Mutating a minibinder against a diatom PDZ domain

The target is a PDZ domain-containing protein from Bacillariophyta: MLSMIGTGFSFEDGEQILVSVQKPMGMVLEQDDNESAKIVVTELDPSASAARAGIQVGDVLVAVQNTSVEQVDLDSVLGFIQNGPRVMNLRFQRPQQG

The starting binder is: MSKEEVLSRLRNIRRRSQGKVKKGFVSDEFIEEVIREFKELEVPEDDKEAILRLLREAIGASQKRKRELYRGINYYFQKMIMGQ

Computed backbone of the complex, before any changes:
């Protein structure tokens, strides 16, 4: 269920995927250095836990441990993951199939 | 050196490397600097050997080849940083 915020809200393309992923995760994240700032899965080890959890190349990371990272730079996100527990809850936005 | 300090230095190396890759030029001199800094880090020897091999292969390579090698190098950096 989406919550409406009084000053505005955003609509998402595609579906959101909430997964629990055990370290080592086996994914590579990249972020464009412009204002779009999306953090995207660009590579995935098919034998590791991120792939087994259903994460796919092209998925956009939007939250770590239920905290939004949509406005957070990649280096800080890697630090959050580094300092987090062995199993972490990650939320991804999956582009529509087409 | 503490694990936290190793990972902090590794994040620093990764950030600087990706900055050069995004600018479209990675010099041999910079790669040699990365090798020197990375060799001092207390990381597992198998990971260290794999990364050093890629870094050394990048010395003298074309910029296109350097970018290709840095995709693999960045993979290993993020793997270590994220707790693999």
């Amino acid at each position: 269920m989406l919550s409406m915020i009084g000053t505005g809200f955003s609509f998402e393309d595609g579906e959101q995927i909430l997964v629990s992923v055990q370290k080592p995760m086996g994914m590579v994240l990249e972020q464009d250095d412009n204002e779009s700032a999306k953090i995207v899965v660009t590579e995935l080890d098919p034998s590791a836990s991120a792939a087994r959890a259903g994460i796919q190349v092209g998925d956009v990371l939007v939250a770590v441990q239920n905290t939004s990272v949509e406005q957070v730079d990649l280096d800080s996100v890697l630090g959050f993951i580094q300092n987090g527990p062995r199993v972490m809850n990650l939320r991804f936005q999956r582009p529509q199939q087409g | 050196m503490s694990k936290e300090e190793v990972l902090s230095r590794l994040r620093n190396i990764r950030r600087r490397s990706q900055g050069k890759v995004k600018k479209g030029f990675v010099s041999d001199e910079f790669i040699e600097e990365v090798i020197r800094e990375f060799k001092e880090l207390e990381v597992p020897e198998d990971d260290k050997e794999a990364i050093l091999r890629l870094l050394r292969e990048a010395i003298g390579a074309s910029q296109k080849r350097k970018r290709e090698l840095y995709r693999g190098i960045n993979y290993y950096f993020q793997k270590m940083i994220m707790g693999q």

All structures and binding outcomes here are computed predictions, untested by experiment.

Can we order lysine in place of the binder's Arg11, which touches target Gly79 and hydrogen-bonds to Gln82, without losing binding? No, predicted binding drops below that of the starting design, our reference. The variant has no reliable pose, suggesting that positive charge alone cannot replace arginine's reach and branched tip.

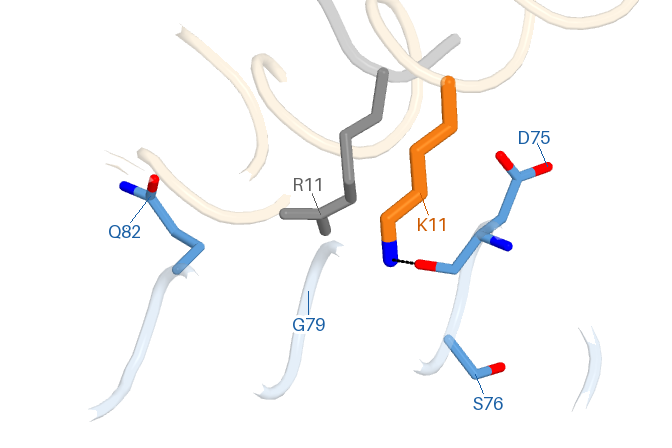
Lysine (orange) in place of Arg11 (gray), with target Asp75, Gly79 and Gln82 (blue). Dashes in these pictures mark polar contacts in a single prediction; a bond that most other predictions lack is treated as absent in the text.

Should leucine in place of Gln18, which has no stable contact, and tyrosine in place of Met82, which lies against target Leu78 and Ile81, make binding worse? Yes, the prediction is worse, and the pose uncertain. A rigid ring may not fit where flexible methionine does, though either mutation could be responsible.

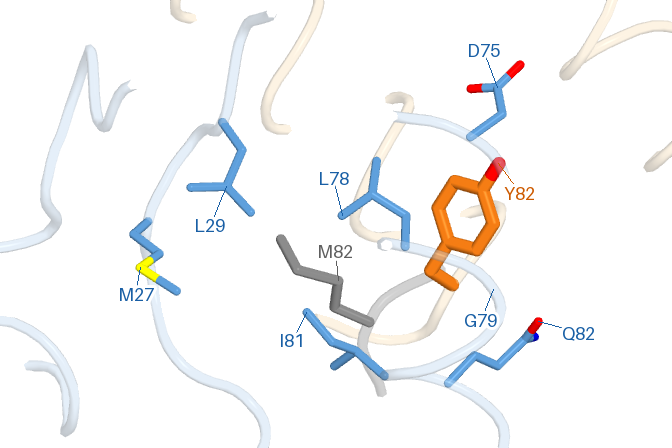
Tyrosine in place of Met82, with target Leu78 and Ile81.

Is it harmful or helpful to put leucine in place of Tyr75, which rests on target Val28, and methionine in place of Gln84, which rests on Pro24? Harmful, by prediction. No dependable pose emerges; losing the ring's broad surface is one possible cause.

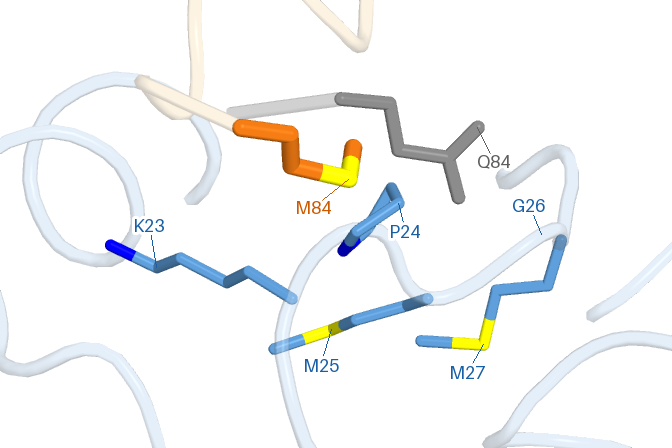
Methionine in place of Gln84, with target Lys23 and Pro24.

Can we safely order isoleucine in place of Arg11 and glutamate in place of Gln84, changing the contacts with target Gly79, Gln82 and Pro24? No, binding likely drops, and the pose is again unresolved. Isoleucine's side chain cannot hydrogen-bond, but the glutamate may also matter.

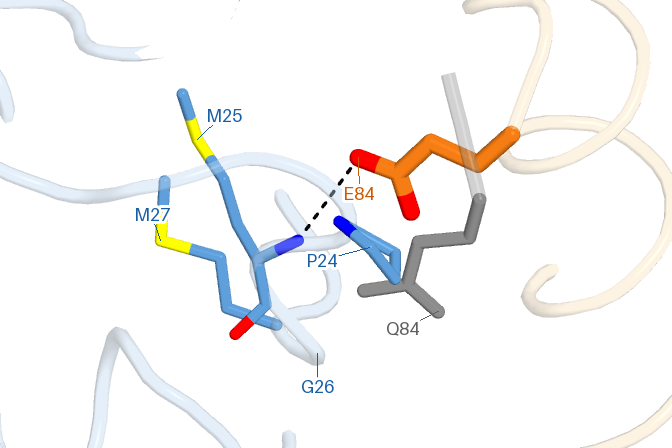
Glutamate in place of Gln84, with target Pro24 and Met25.

Should threonine in place of Val6 and isoleucine in place of Met80, both without steady target contacts, weaken binding? No, it is predicted to improve, and this variant becomes the reference. Neither new residue engages the target, but binder Arg11 now reaches target Leu78, perhaps through a small shift in the helices.

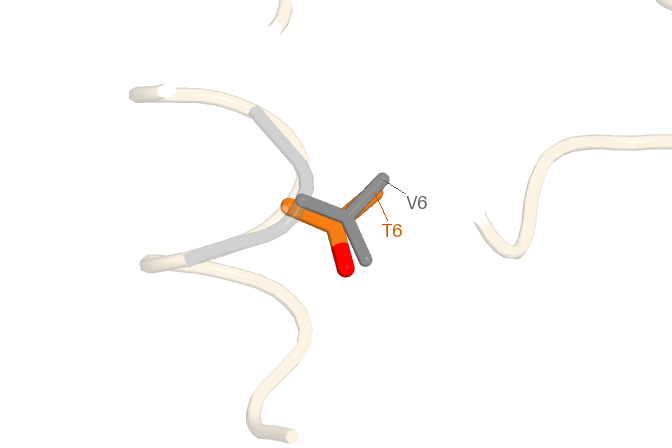
Threonine in place of Val6, with no target residue close enough to draw.

Is aspartate in place of Gln78 harmful or helpful, given that this glutamine touches target Val28, Leu29 and Leu78 and hydrogen-bonds to the Leu29 backbone? It is predicted to be very harmful, leaving no reliable pose. Aspartate is shorter, cannot donate a side-chain hydrogen bond, and would bring charge into hydrophobic surroundings, all plausible reasons.

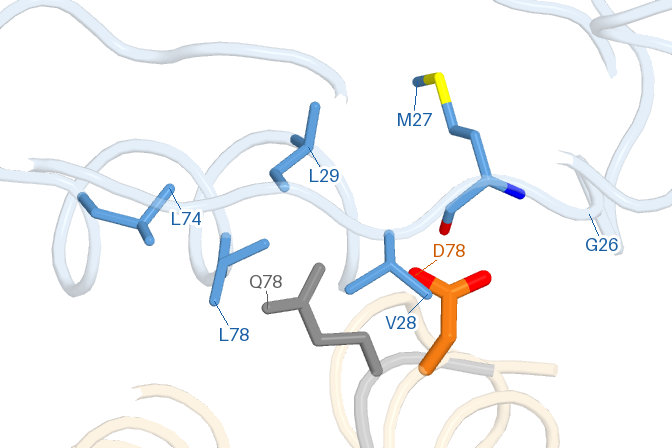
Aspartate in place of Gln78, with target Val28, Leu29 and Leu78.

Can we instead order methionine in place of that same Gln78, with glutamine in place of Gly83, which grazes target Lys23 and Pro24? No, predicted binding falls sharply and the pose is uncertain. Methionine suits hydrophobic neighbors but probably cannot replace the bond to the backbone; losing the flexible glycine could also hurt.

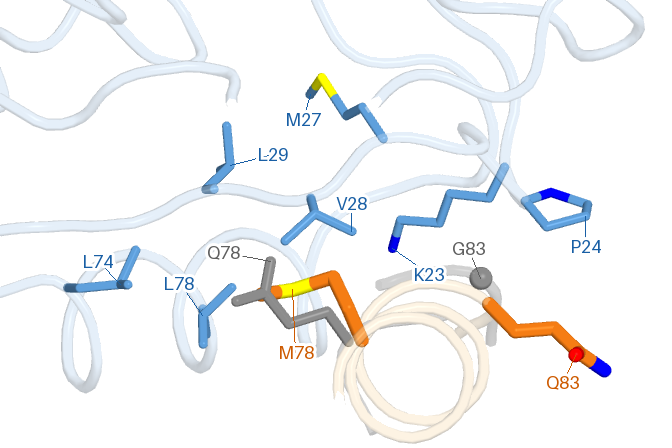
Methionine in place of Gln78 and glutamine in place of Gly83, with target Pro24 and Leu29.

Should lysine in place of Glu45, which has no steady contact, and leucine in place of Ile81, which sits against target Leu78, bind worse? Yes, the prediction is worse than the reference. Lys45 stays uninvolved, and Leu81 only brushes target Leu78 and Gln82. Binder Arg14 gains a salt bridge to target Asp75, while Arg11 leaves Leu78. Looser packing might contribute.

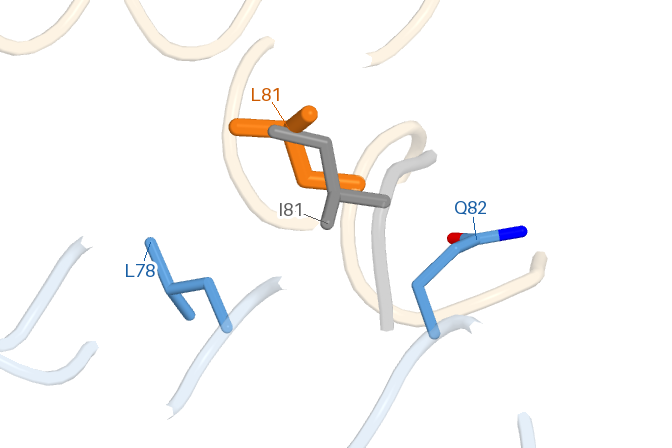
Leucine in place of Ile81, with target Leu78 and Gln82.

Is it harmful or helpful to put glutamate in place of Arg11 and lysine in place of Arg14? Both arginines touch target Leu78, and Arg11 also engages Asp75, Gly79 and Gln82. The pair is predicted to be very harmful. No trustworthy pose remains, and repulsion between the new glutamate and target Asp75 is a plausible contributor.

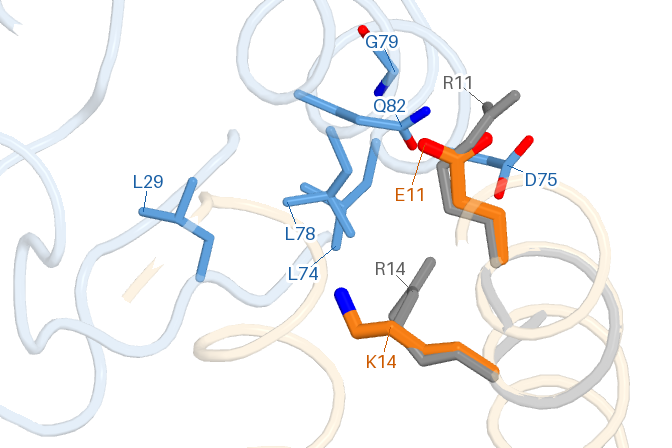
Glutamate in place of Arg11 and lysine in place of Arg14, laid onto the earlier pose, with target Asp75 and Leu78.

Can we order isoleucine in place of Ala50, which has no steady contact, with leucine again in place of Ile81, beside target Leu78? Yes, binding should improve greatly, and both mutations enter the reference. Leu81 again brushes Leu78 and Gln82. Binder Arg14 pairs with target Asp75, Gln18 meets Glu30 and Tyr75 meets Asp45, while Arg11 releases Leu78, Gly79 and Gln82. Since Leu81 also appeared in a losing variant, its partner matters: Ile50 makes no target contact but may firm up the binder's fold.

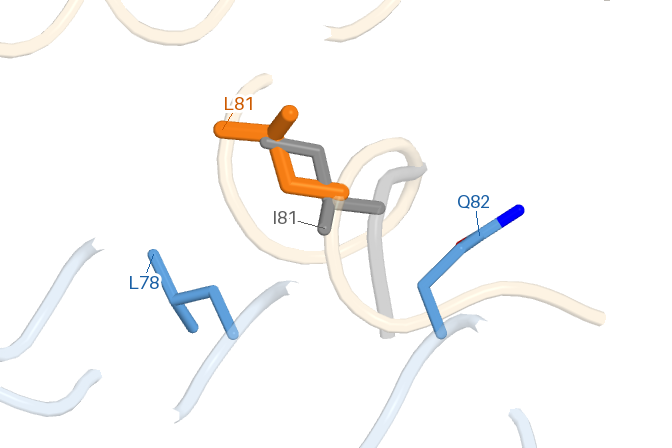
Leucine in place of Ile81, with target Leu78 and Gln82.

Should arginine in place of Lys22 and tryptophan in place of Tyr75 bind worse? The lysine bonds to the target's Gln31 backbone; the tyrosine covers Gly26, Val28 and Asp45 and hydrogen-bonds to Asp45. Yes, the prediction is far worse. Arg22 forms a salt bridge with target Asp33 and Trp75 spreads onto Met27 and Glu43, but the hydrogen bond to Asp45 disappears, as does binder Gln18's contact with Glu30. Broader contact may not compensate for a lost, well-placed hydroxyl.

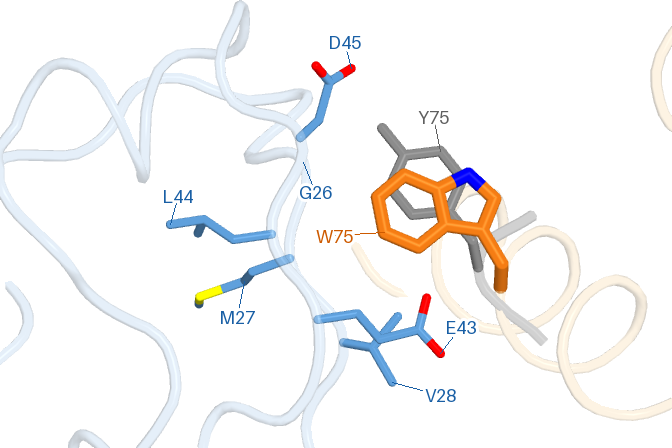
Tryptophan in place of Tyr75, with target Val28, Glu43 and Asp45.

Is phenylalanine in place of Gln78, with threonine in place of Gly83, harmful or helpful? The glutamine holds target Val28 and Leu29, and the glycine's backbone bonds to Gln82. The prediction is strongly harmful, with no settled pose. Like aspartate and methionine, phenylalanine lacks the amide that probably anchors position 78, though threonine may share the blame.

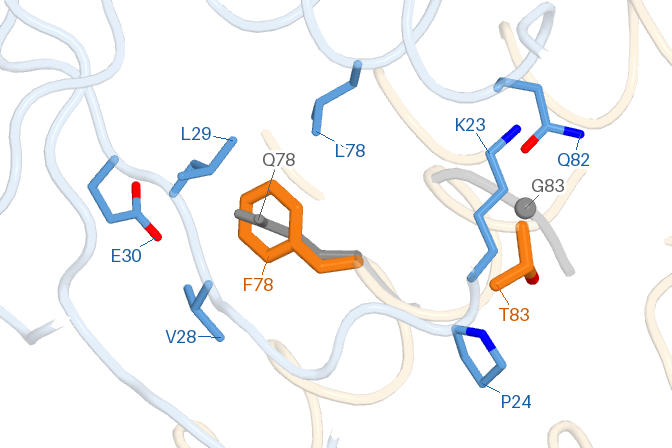
Phenylalanine in place of Gln78 and threonine in place of Gly83, laid onto the earlier pose, with target Leu29 and Gln82.

Can we safely order valine in place of Phe30, which has no steady target contact? No, binding likely drops steeply. Valine makes none either, yet binder Met82 loses target Leu29 and Gly83 loses its bond to Gln82, while Arg11 and Arg15 gain contacts. The large ring may support the fold that positions the binding helices.

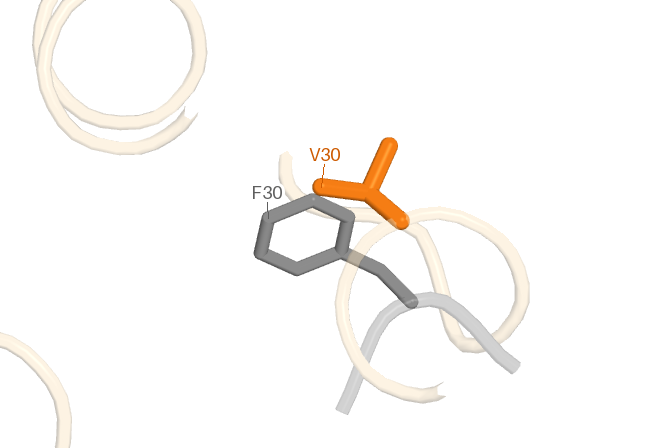
Valine in place of Phe30, with no target residue close enough to draw.

Should phenylalanine in place of Arg15, a salt-bridge partner of target Asp75, and aspartate in place of Gln78, which bonds to the Leu29 backbone, bind worse? Yes, far worse in the prediction, with the pose undetermined. The aspartate was very damaging alone, so this says little about phenylalanine.

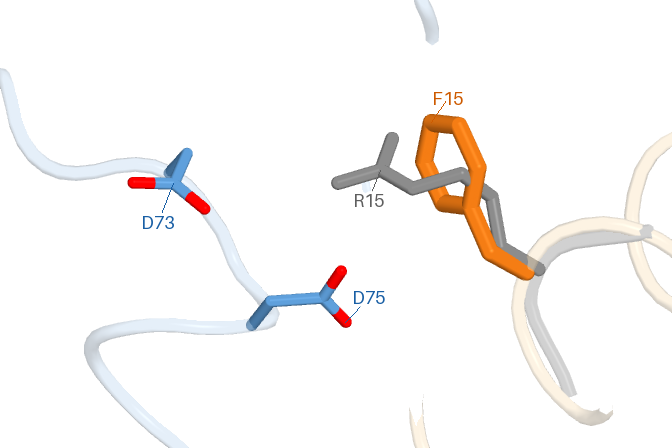
Phenylalanine in place of Arg15, laid onto the earlier pose, with target Asp73 and Asp75.

Is it harmful or helpful to put glutamate in place of Gln18, which touches target Glu30, and methionine in place of Ile80, which skims Gln82? Very harmful, by prediction. Met80 still skims Gln82, but Glu18 loses contact with Glu30, and binder Asn74 loses its hydrogen bond there. Repulsion between the glutamates is a reasonable guess, although neither mutation is tested alone.

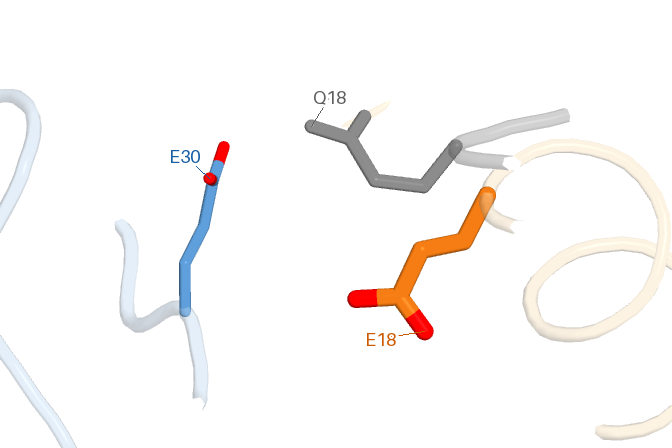
Glutamate in place of Gln18, with target Glu30.

Can we order methionine in place of Ser17, which has no stable target contact, without losing binding? Yes, binding should improve, and this becomes the reference. Met17 stays off the target, while binder Gln18 and Lys22 let go of Glu30 and Gln31. The contacts do not explain the gain; methionine's greater preference for helices might.

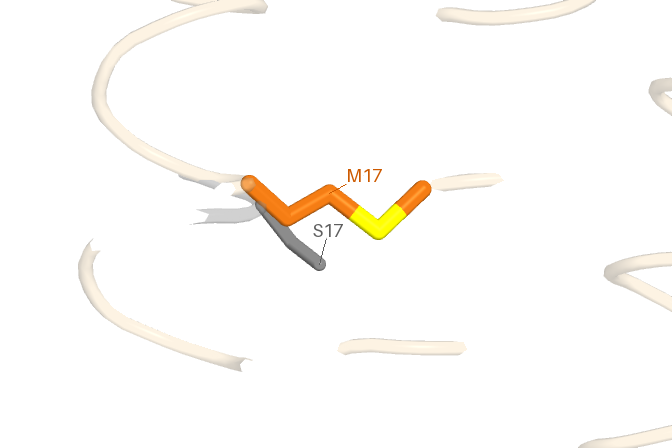
Methionine in place of Ser17, with no target residue close enough to draw.

Should lysine in place of Glu45 and glutamate in place of Lys64, neither a steady contact, bind worse? No, the prediction is about the same, so the reference stays. Neither new residue engages the target, and the binder's net charge is unchanged, which may explain the tolerance.

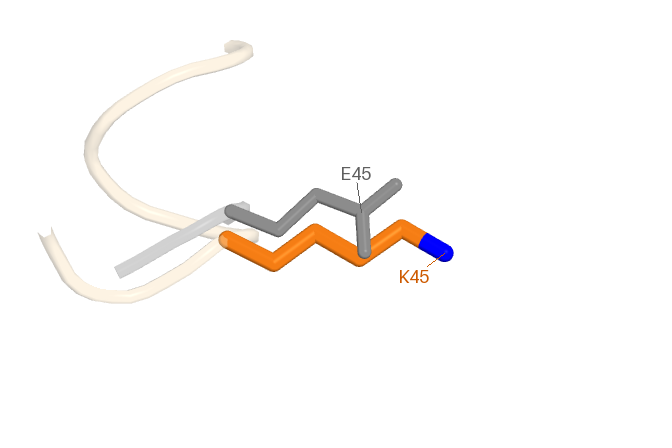
Lysine in place of Glu45, with no target residue close enough to draw.

Is it harmful or helpful to put phenylalanine in place of Leu7, which touches target Gln82, and glutamine in place of Met82, which nestles against Leu29, Leu78 and Ile81? Harmful, by prediction. Phe7 keeps its contact. The new glutamine bonds to the target's Met27 backbone and retains Leu78 and Ile81, but loses Leu29. Elsewhere, contacts shift, and binder Arg14 loses a salt bridge to target Glu30. A polar amide may suit this hydrophobic patch poorly.

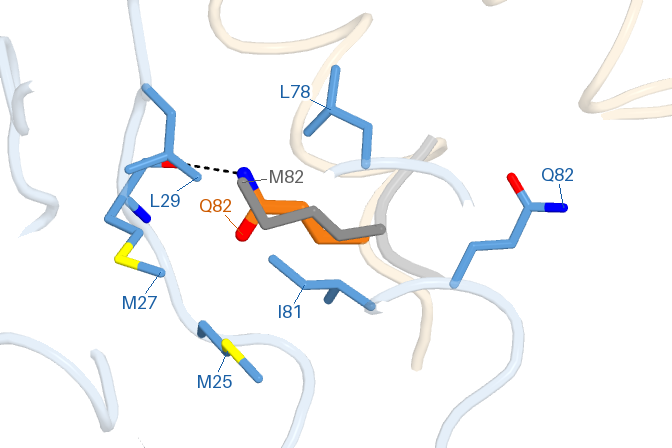
Glutamine in place of Met82, with target Met27, Leu29, Leu78 and Ile81.

Can we safely order alanine in place of Leu7, against target Gln82, and lysine in place of Gln84, lightly touching Lys23, Pro24 and Arg86? No, predicted binding drops sharply. Ala7 hardly reaches Gln82, and Lys84 only grazes Lys23. Lost packing and repulsion from the target's positive residues could both contribute.

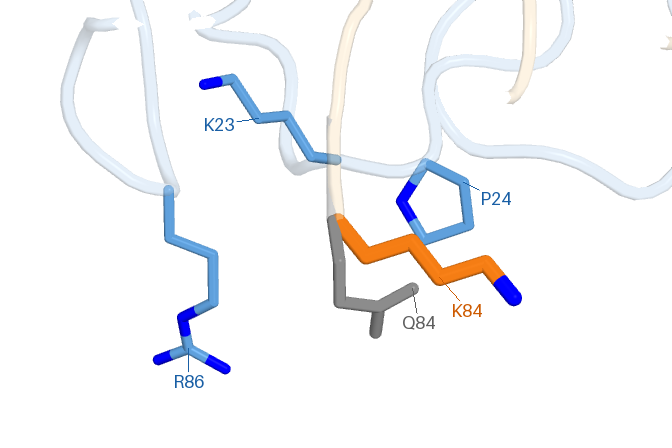
Lysine in place of Gln84, with target Lys23, Pro24 and Arg86.

The best design carries Thr6, Met17, Ile50, Ile80 and Leu81. It has a confidently modelled interface and is predicted to bind far better than the start: MSKEETLSRLRNIRRRMQGKVKKGFVSDEFIEEVIREFKELEVPEDDKEIILRLLREAIGASQKRKRELYRGINYYFQKILMGQ

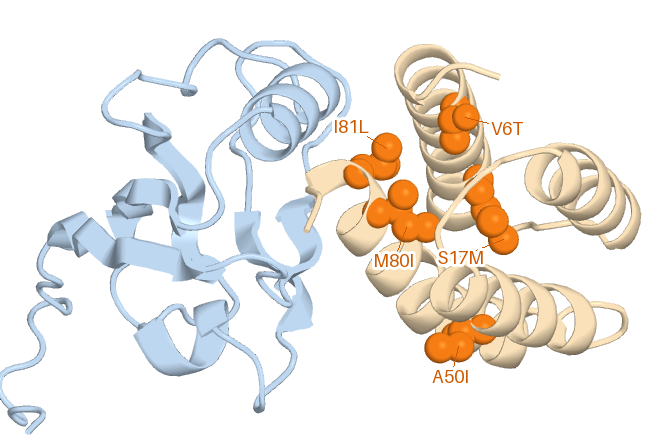
The final complex, with the target pale blue, the binder pale orange and the mutated side chains as orange spheres.

The predictions favor a binder that keeps glutamine at 78 to hydrogen-bond with the target's Leu29 backbone. Around it, they favor flexible, hydrophobic Met82 against target Leu29, Leu78 and Ile81, and Tyr75 lying across Val28 with a hydrogen bond to Asp45. Binder Leu7 and Leu81 add packing on target Gln82 and Leu78.

The target's acidic residues are met by positive or polar partners: binder Arg11, Arg14 and Arg15 at Asp75, Arg14 and Asn74 at Glu30, Lys22 at Asp32, and Arg71 at Glu43. Arg11 and Gln78 have the firmest support, since each was replaced alone at a predicted cost.

The predictions argue against shrinking binder Phe30 and, less certainly because the mutations came in pairs, against acids at 11 or 18, larger rings at 75, and aromatic or polar residues at 82. Every predicted gain includes a mutation without steady target contact, so the residues supporting the binding helices deserve as much attention as the interface.